User: The target is YunG from Hyphomicrobiales: MTFEDEMRVLTCLTEAWSAESSSQWSPHNPAAGQCGVTAALVQDRFGGRILKTRIGSSFHYYNEIAGRRIDFTESQFDEPPDPEDRPALRDEAAADGTPAQFAALTARFDAAWRRRKQGSS

The starting minibinder is: MEKLLKFFKEIENSSENEAKSKFLFYLQKEIYAQMLEEQAEKGISPENLDIDGPEDLKFEYLGYFMDFLEYLKKKRKNQ

All structures and binding changes here are a model's predictions, not measurements.

Is binder Leu24 to Arg expected to increase affinity for the target?

Reply: No; a decrease is expected. Arginine keeps leucine's contacts from helix 2 to target Phe3, Met7 and Leu10 and adds a salt bridge to Glu6. However, binder Asn17 and Lys20 lose target Arg68, and binder Phe23 loses target Met7, which may outweigh the gain. Leucine stays.

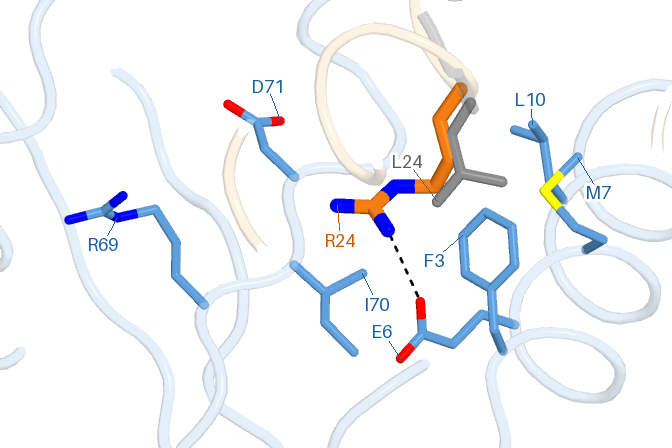
Leu24 to Arg, with the old side chain gray, the new one orange, and target residues including Phe3, Glu6 and Met7 blue. Only one of the repeated predictions is pictured each time, with dashes for its possible hydrogen bonds; the text goes by what most predictions agree on, which may be fewer bonds.

User: What would you expect Glu37 to Arg to do to binding, if anything?

Reply: Probably nothing. Either side chain rests against target His28 from helix 2, so charge seems to matter little here. Glutamate is kept.

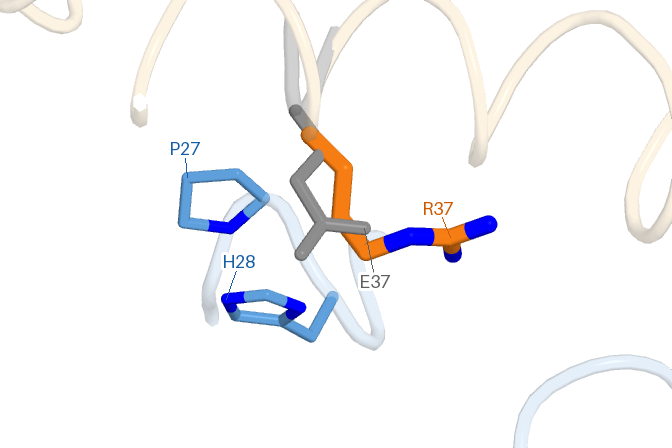
Glu37 to Arg beside target Pro27 and His28.

User: Is Gln28 to Leu bad news for binding?

Reply: Yes, predicted binding suffers badly. Gln28, on helix 2, touches target Leu10 and hydrogen-bonds to Ser75. Leucine's side chain cannot make that bond, which may be why the variant has no reliable placement on the target. It is dropped.

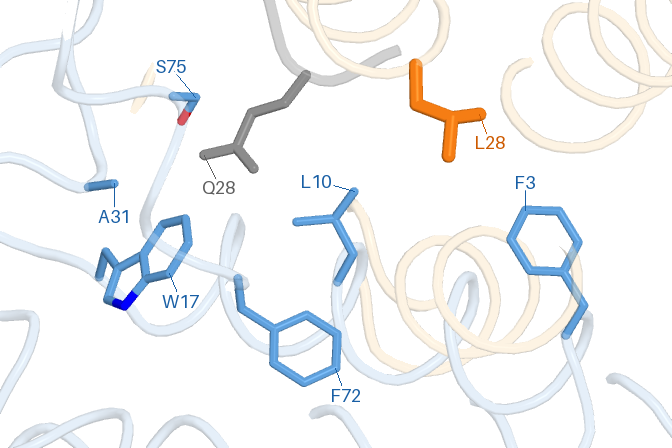
Gln28 to Leu, overlaid on the earlier pose, near target Leu10, Phe72 and Ser75.

User: Is Leu27 to Lys expected to raise affinity?

Reply: No; a decrease is expected. Leu27, on helix 2, lies against target Met7, whereas lysine finds no lasting partner. Binder Tyr32 also loses its hydrogen bond to target Thr11. A charge probably suits this nonpolar patch poorly, and leucine stays.

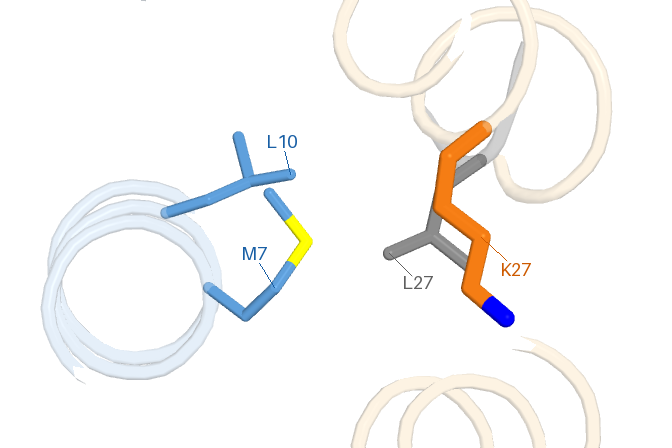
Leu27 to Lys near target Met7 and Leu10.

User: What would Gln28 to Lys do to binding strength?

Reply: Probably weaken it. Lysine reaches target Glu74 and the Asp71 backbone but gives up the Ser75 hydrogen bond, and the binder loses links to target Arg68 and Arg116. The new polar contacts apparently cannot compensate, so glutamine remains.

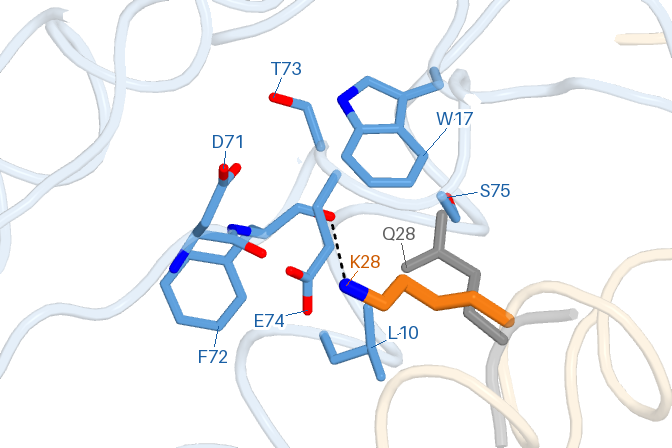
Gln28 to Lys among target Asp71, Glu74 and Ser75.

User: Does Lys58 to Leu spell trouble for binding?

Reply: No, good news: predicted binding rises. Lys58, on helix 3, sits near the similarly charged target Arg116. Leucine removes that charge and settles against target Met7, while binder Glu55 gains a salt bridge to Arg116 and binder Phe59 also reaches Met7. Less repulsion and better packing plausibly both help. This variant becomes the parent sequence for the next step.

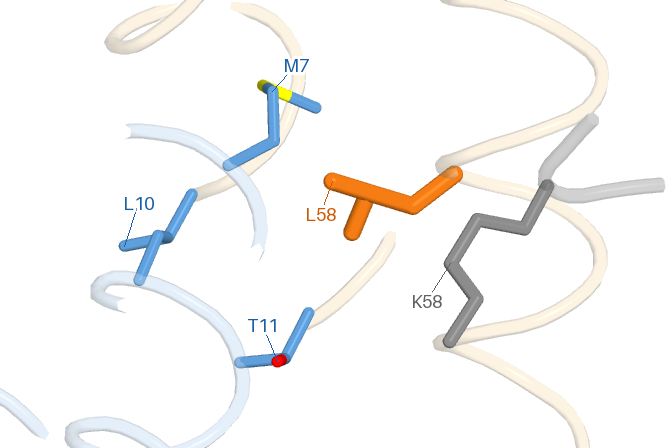
Lys58 to Leu near target Met7, Leu10 and Thr11.

User: Is Glu37 to Asp expected to increase affinity?

Reply: No; no change is expected. In this parent sequence, Glu37 hydrogen-bonds to target His28. The shorter aspartate keeps the contact without the bond, suggesting that the bond contributes little. The substitution is not kept.

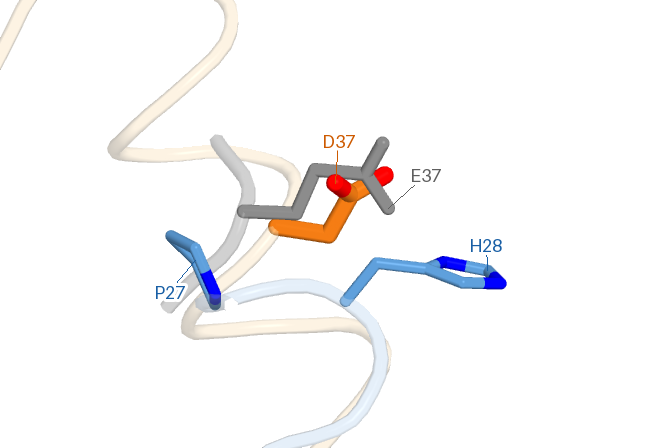
Glu37 to Asp beside target Pro27 and His28.

User: What effect, if any, would you expect from Glu55 to Asn?

Reply: Probably none. This helix 3 position still touches target Thr11, but trades its salt bridge with Arg116 for a hydrogen bond to Thr14. Binder Lys29 also pairs with target Asp78. Gains and losses may cancel, and the parent sequence stands.

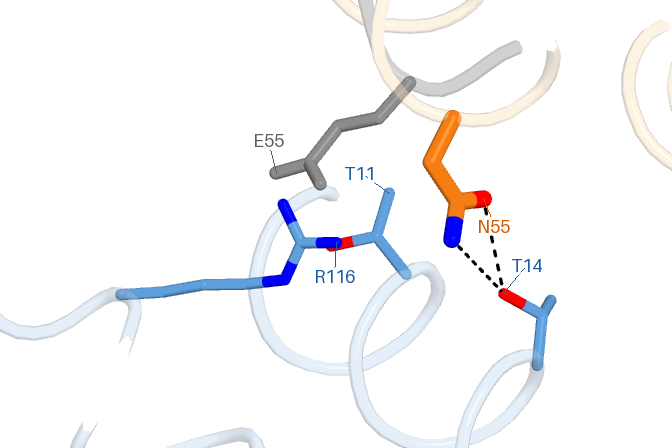
Glu55 to Asn near target Thr11, Thr14 and Arg116.

User: Is Gln28 to Lys bad news in the current parent sequence?

Reply: Yes, modelled binding suffers greatly. Here glutamine hydrogen-bonds to both target Ser75 and the Phe72 backbone. The lysine variant cannot be placed with confidence, so its contacts are unknown, but the site seems to favor a neutral amide that can both donate and accept hydrogen bonds. Glutamine stays.

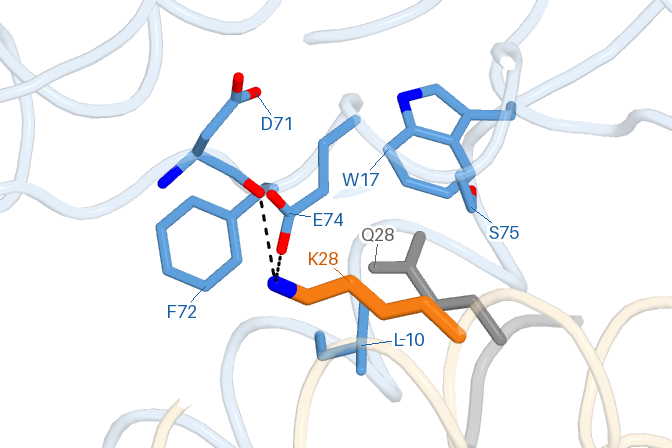
Gln28 to Lys near target Leu10, Phe72 and Ser75.

User: Should Pro46 to Ile increase affinity?

Reply: No; a decrease is expected. Both residues touch target Trp25 from a binder loop, and binder Tyr32 loses target Leu10. The contacts explain little, though proline's rigidity may help shape the loop. Proline is retained.

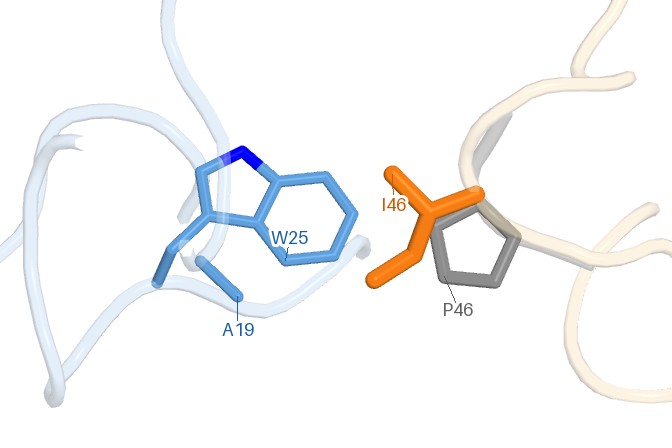
Pro46 to Ile beside target Ala19 and Trp25.

User: How would you expect Lys20 to Gln to affect binding?

Reply: It would probably weaken it. On helix 2, lysine lies against target Phe3 and Arg68, while glutamine keeps Phe3 and hydrogen-bonds to Arg68. These contacts do not account for the decline. Lysine stays.

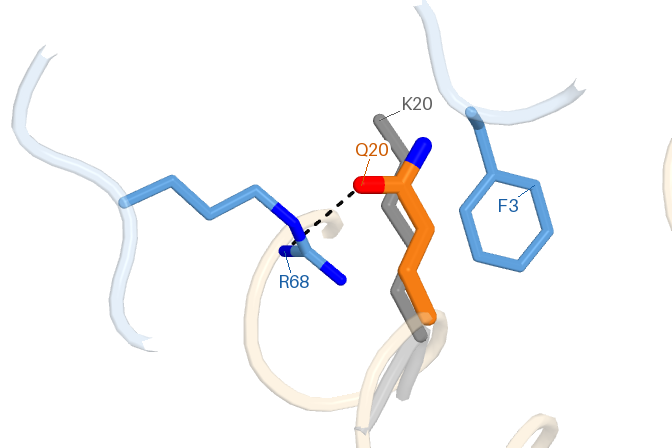
Lys20 to Gln beside target Phe3 and Arg68.

User: Is Leu24 to Arg bad news on the present parent sequence?

Reply: No, good news: computed binding rises. Leucine here touches only target Phe3. Arginine forms salt bridges with target Glu6 and Glu74, hydrogen-bonds to the Asp71 backbone and lies along Met7, Ile70 and Phe72, apparently outweighing the nearby positive charge of target Arg68.

The same substitution lowers predicted binding in the starting design, which differs only at binder position 58. With Leu58 present, Leu24 has less packing to give up and arginine finds a richer polar network, which may explain the reversal. Arg24 is carried forward.

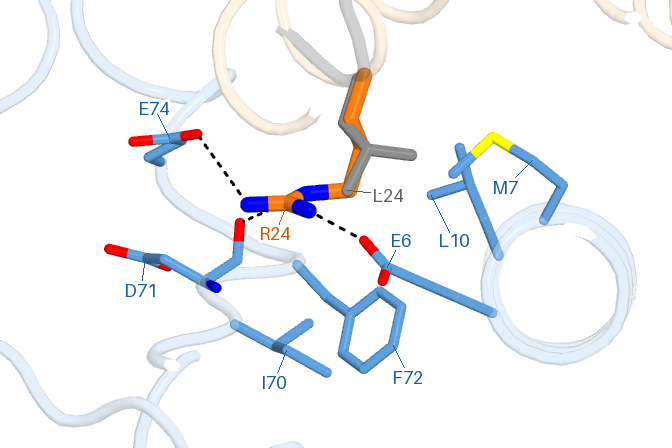
Leu24 to Arg among target Glu6, Ile70, Asp71, Phe72 and Glu74.

User: Is Phe65 to Ile expected to improve affinity?

Reply: No; a large decrease is expected. Isoleucine still touches target Phe3 from helix 3, but binder Arg24 loses its bridge to target Glu74, and binder Phe59 loses target Met7. Packing between the two aromatic rings may seat the binder in a way the smaller, branched side chain cannot. Phenylalanine stays.

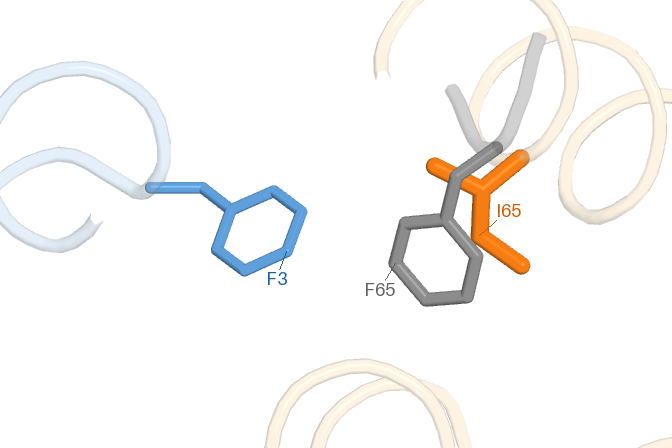
Phe65 to Ile beside target Phe3.

User: What would Phe25 to Glu do to binding?

Reply: Probably weaken it severely. From helix 2, the ring covers target Glu74, Ser75, Glu79 and Pro80. The glutamate variant has no dependable docked arrangement, plausibly because it removes that broad surface and brings negative charge to an acidic patch. It is discarded.

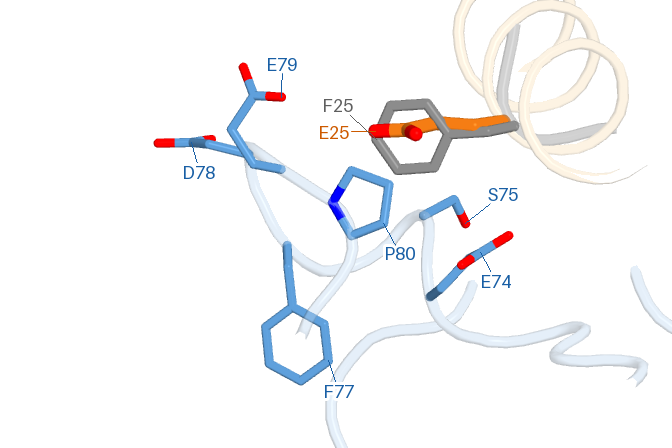
Phe25 to Glu, overlaid on the earlier pose, near target Glu74, Ser75, Glu79 and Pro80.

User: Is Pro54 to Phe bad for binding?

Reply: No, predicted binding rises. Proline, in helix 3, makes no consistent contact with the target, while phenylalanine reaches target Thr14. Binder Tyr32 also gains target Pro30 and a hydrogen bond to the Pro27 backbone. These additions seem to outweigh losses that include the bridge from binder Arg24 to target Glu74. Phe54 joins the parent sequence.

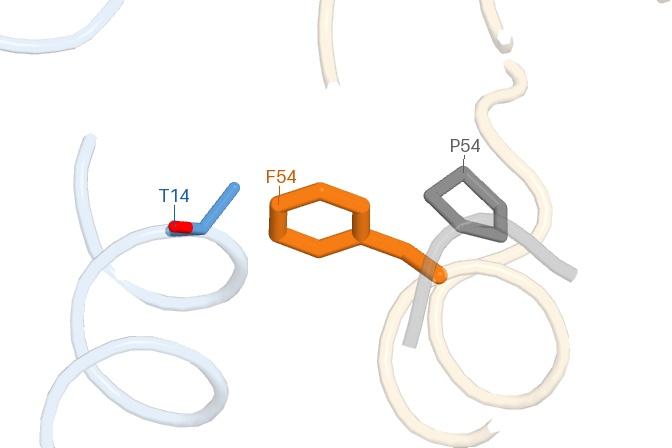
Pro54 to Phe beside target Thr14.

User: Is Asp52 to Glu expected to increase affinity?

Reply: No; no change is expected. The longer side chain on helix 3 loses aspartate's salt bridge to target Arg116, while binder Arg24 regains target Met7, Asp71 and Glu74, perhaps balancing the loss. Aspartate is kept.

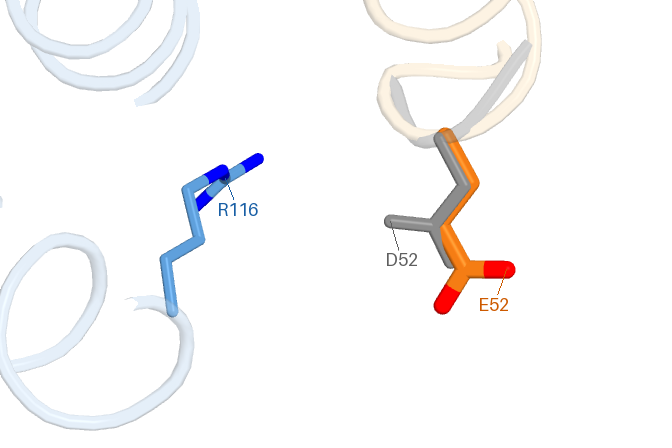
Asp52 to Glu beside target Arg116.

User: What would you expect Glu55 to Asp to do to binding?

Reply: Probably weaken it sharply. Aspartate keeps the salt bridge to target Arg116 but loses the packing against Thr11 and sits close to target Glu15. Since the similarly short but neutral asparagine is tolerated in an earlier parent sequence, misplaced charge is a likelier cause than length alone. Glutamate stays.

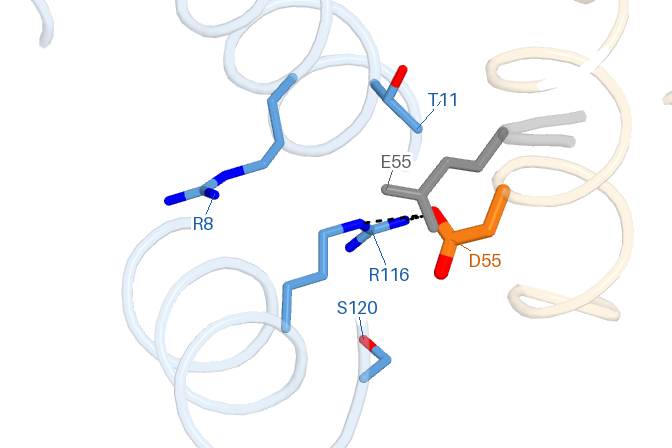
Glu55 to Asp near target Arg8, Thr11 and Arg116.

User: Is Leu27 to Ala bad news for binding?

Reply: No, good news: modelled binding rises. Alanine gives up leucine's contact with target Met7 and only grazes Leu10, but binder Phe23 and Arg24 now reach Met7, and Arg24 hydrogen-bonds to the target's Asp71 backbone. A small nonpolar residue may leave its neighbors room that a long, charged lysine would not. Ala27 is kept.

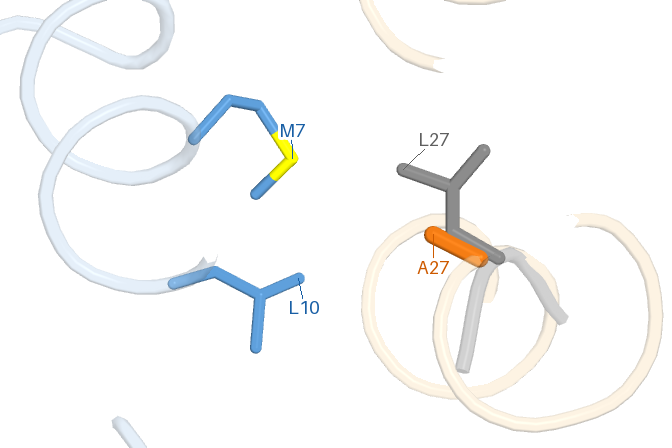
Leu27 to Ala near target Met7 and Leu10.

User: Which design comes out best overall?

Reply: The one combining Lys58 to Leu, Leu24 to Arg, Pro54 to Phe and Leu27 to Ala: MEKLLKFFKEIENSSENEAKSKFRFYAQKEIYAQMLEEQAEKGISPENLDIDGFEDLLFEYLGYFMDFLEYLKKKRKNQ

Its predicted binding is far better than the starting design's, and its interface is modelled with confidence.

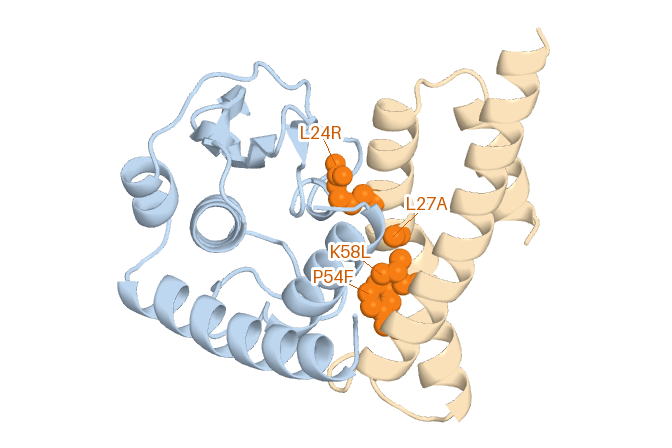
The whole final complex, with the target pale blue, the binder pale orange and the side chains that differ from the start as orange spheres.

User: What does this target want from a binder?

Reply: The predictions favor nonpolar cover for the target helix bearing Phe3, Met7 and Thr14, supplied by binder Phe23 on helix 2 and Ile51, Phe54, Leu58, Phe59, Leu62 and Phe65 on helix 3. Binder position 65 does much better with its aromatic ring than with isoleucine, while position 27 does best with a small side chain.

Along the target stretch from Ile70 to Pro80, they favor an aromatic ring at binder position 25 and glutamine's hydrogen bonds at 28, with binder Lys29 bonding to the target backbone. Arginine at binder position 24 can bridge target Glu6 and Glu74, though its benefit appears only with Leu58 in place. Binder Lys20 and Pro46 are worth keeping, for less clear reasons, whereas position 37 accepts either charge and position 52 either acidic residue.

On the binder, the predictions argue against lysine at 27 or 58 beside the nonpolar patch, leucine or lysine at 28, and negative charge close to the target's own acidic residues, as with glutamate at 25 or aspartate at 55.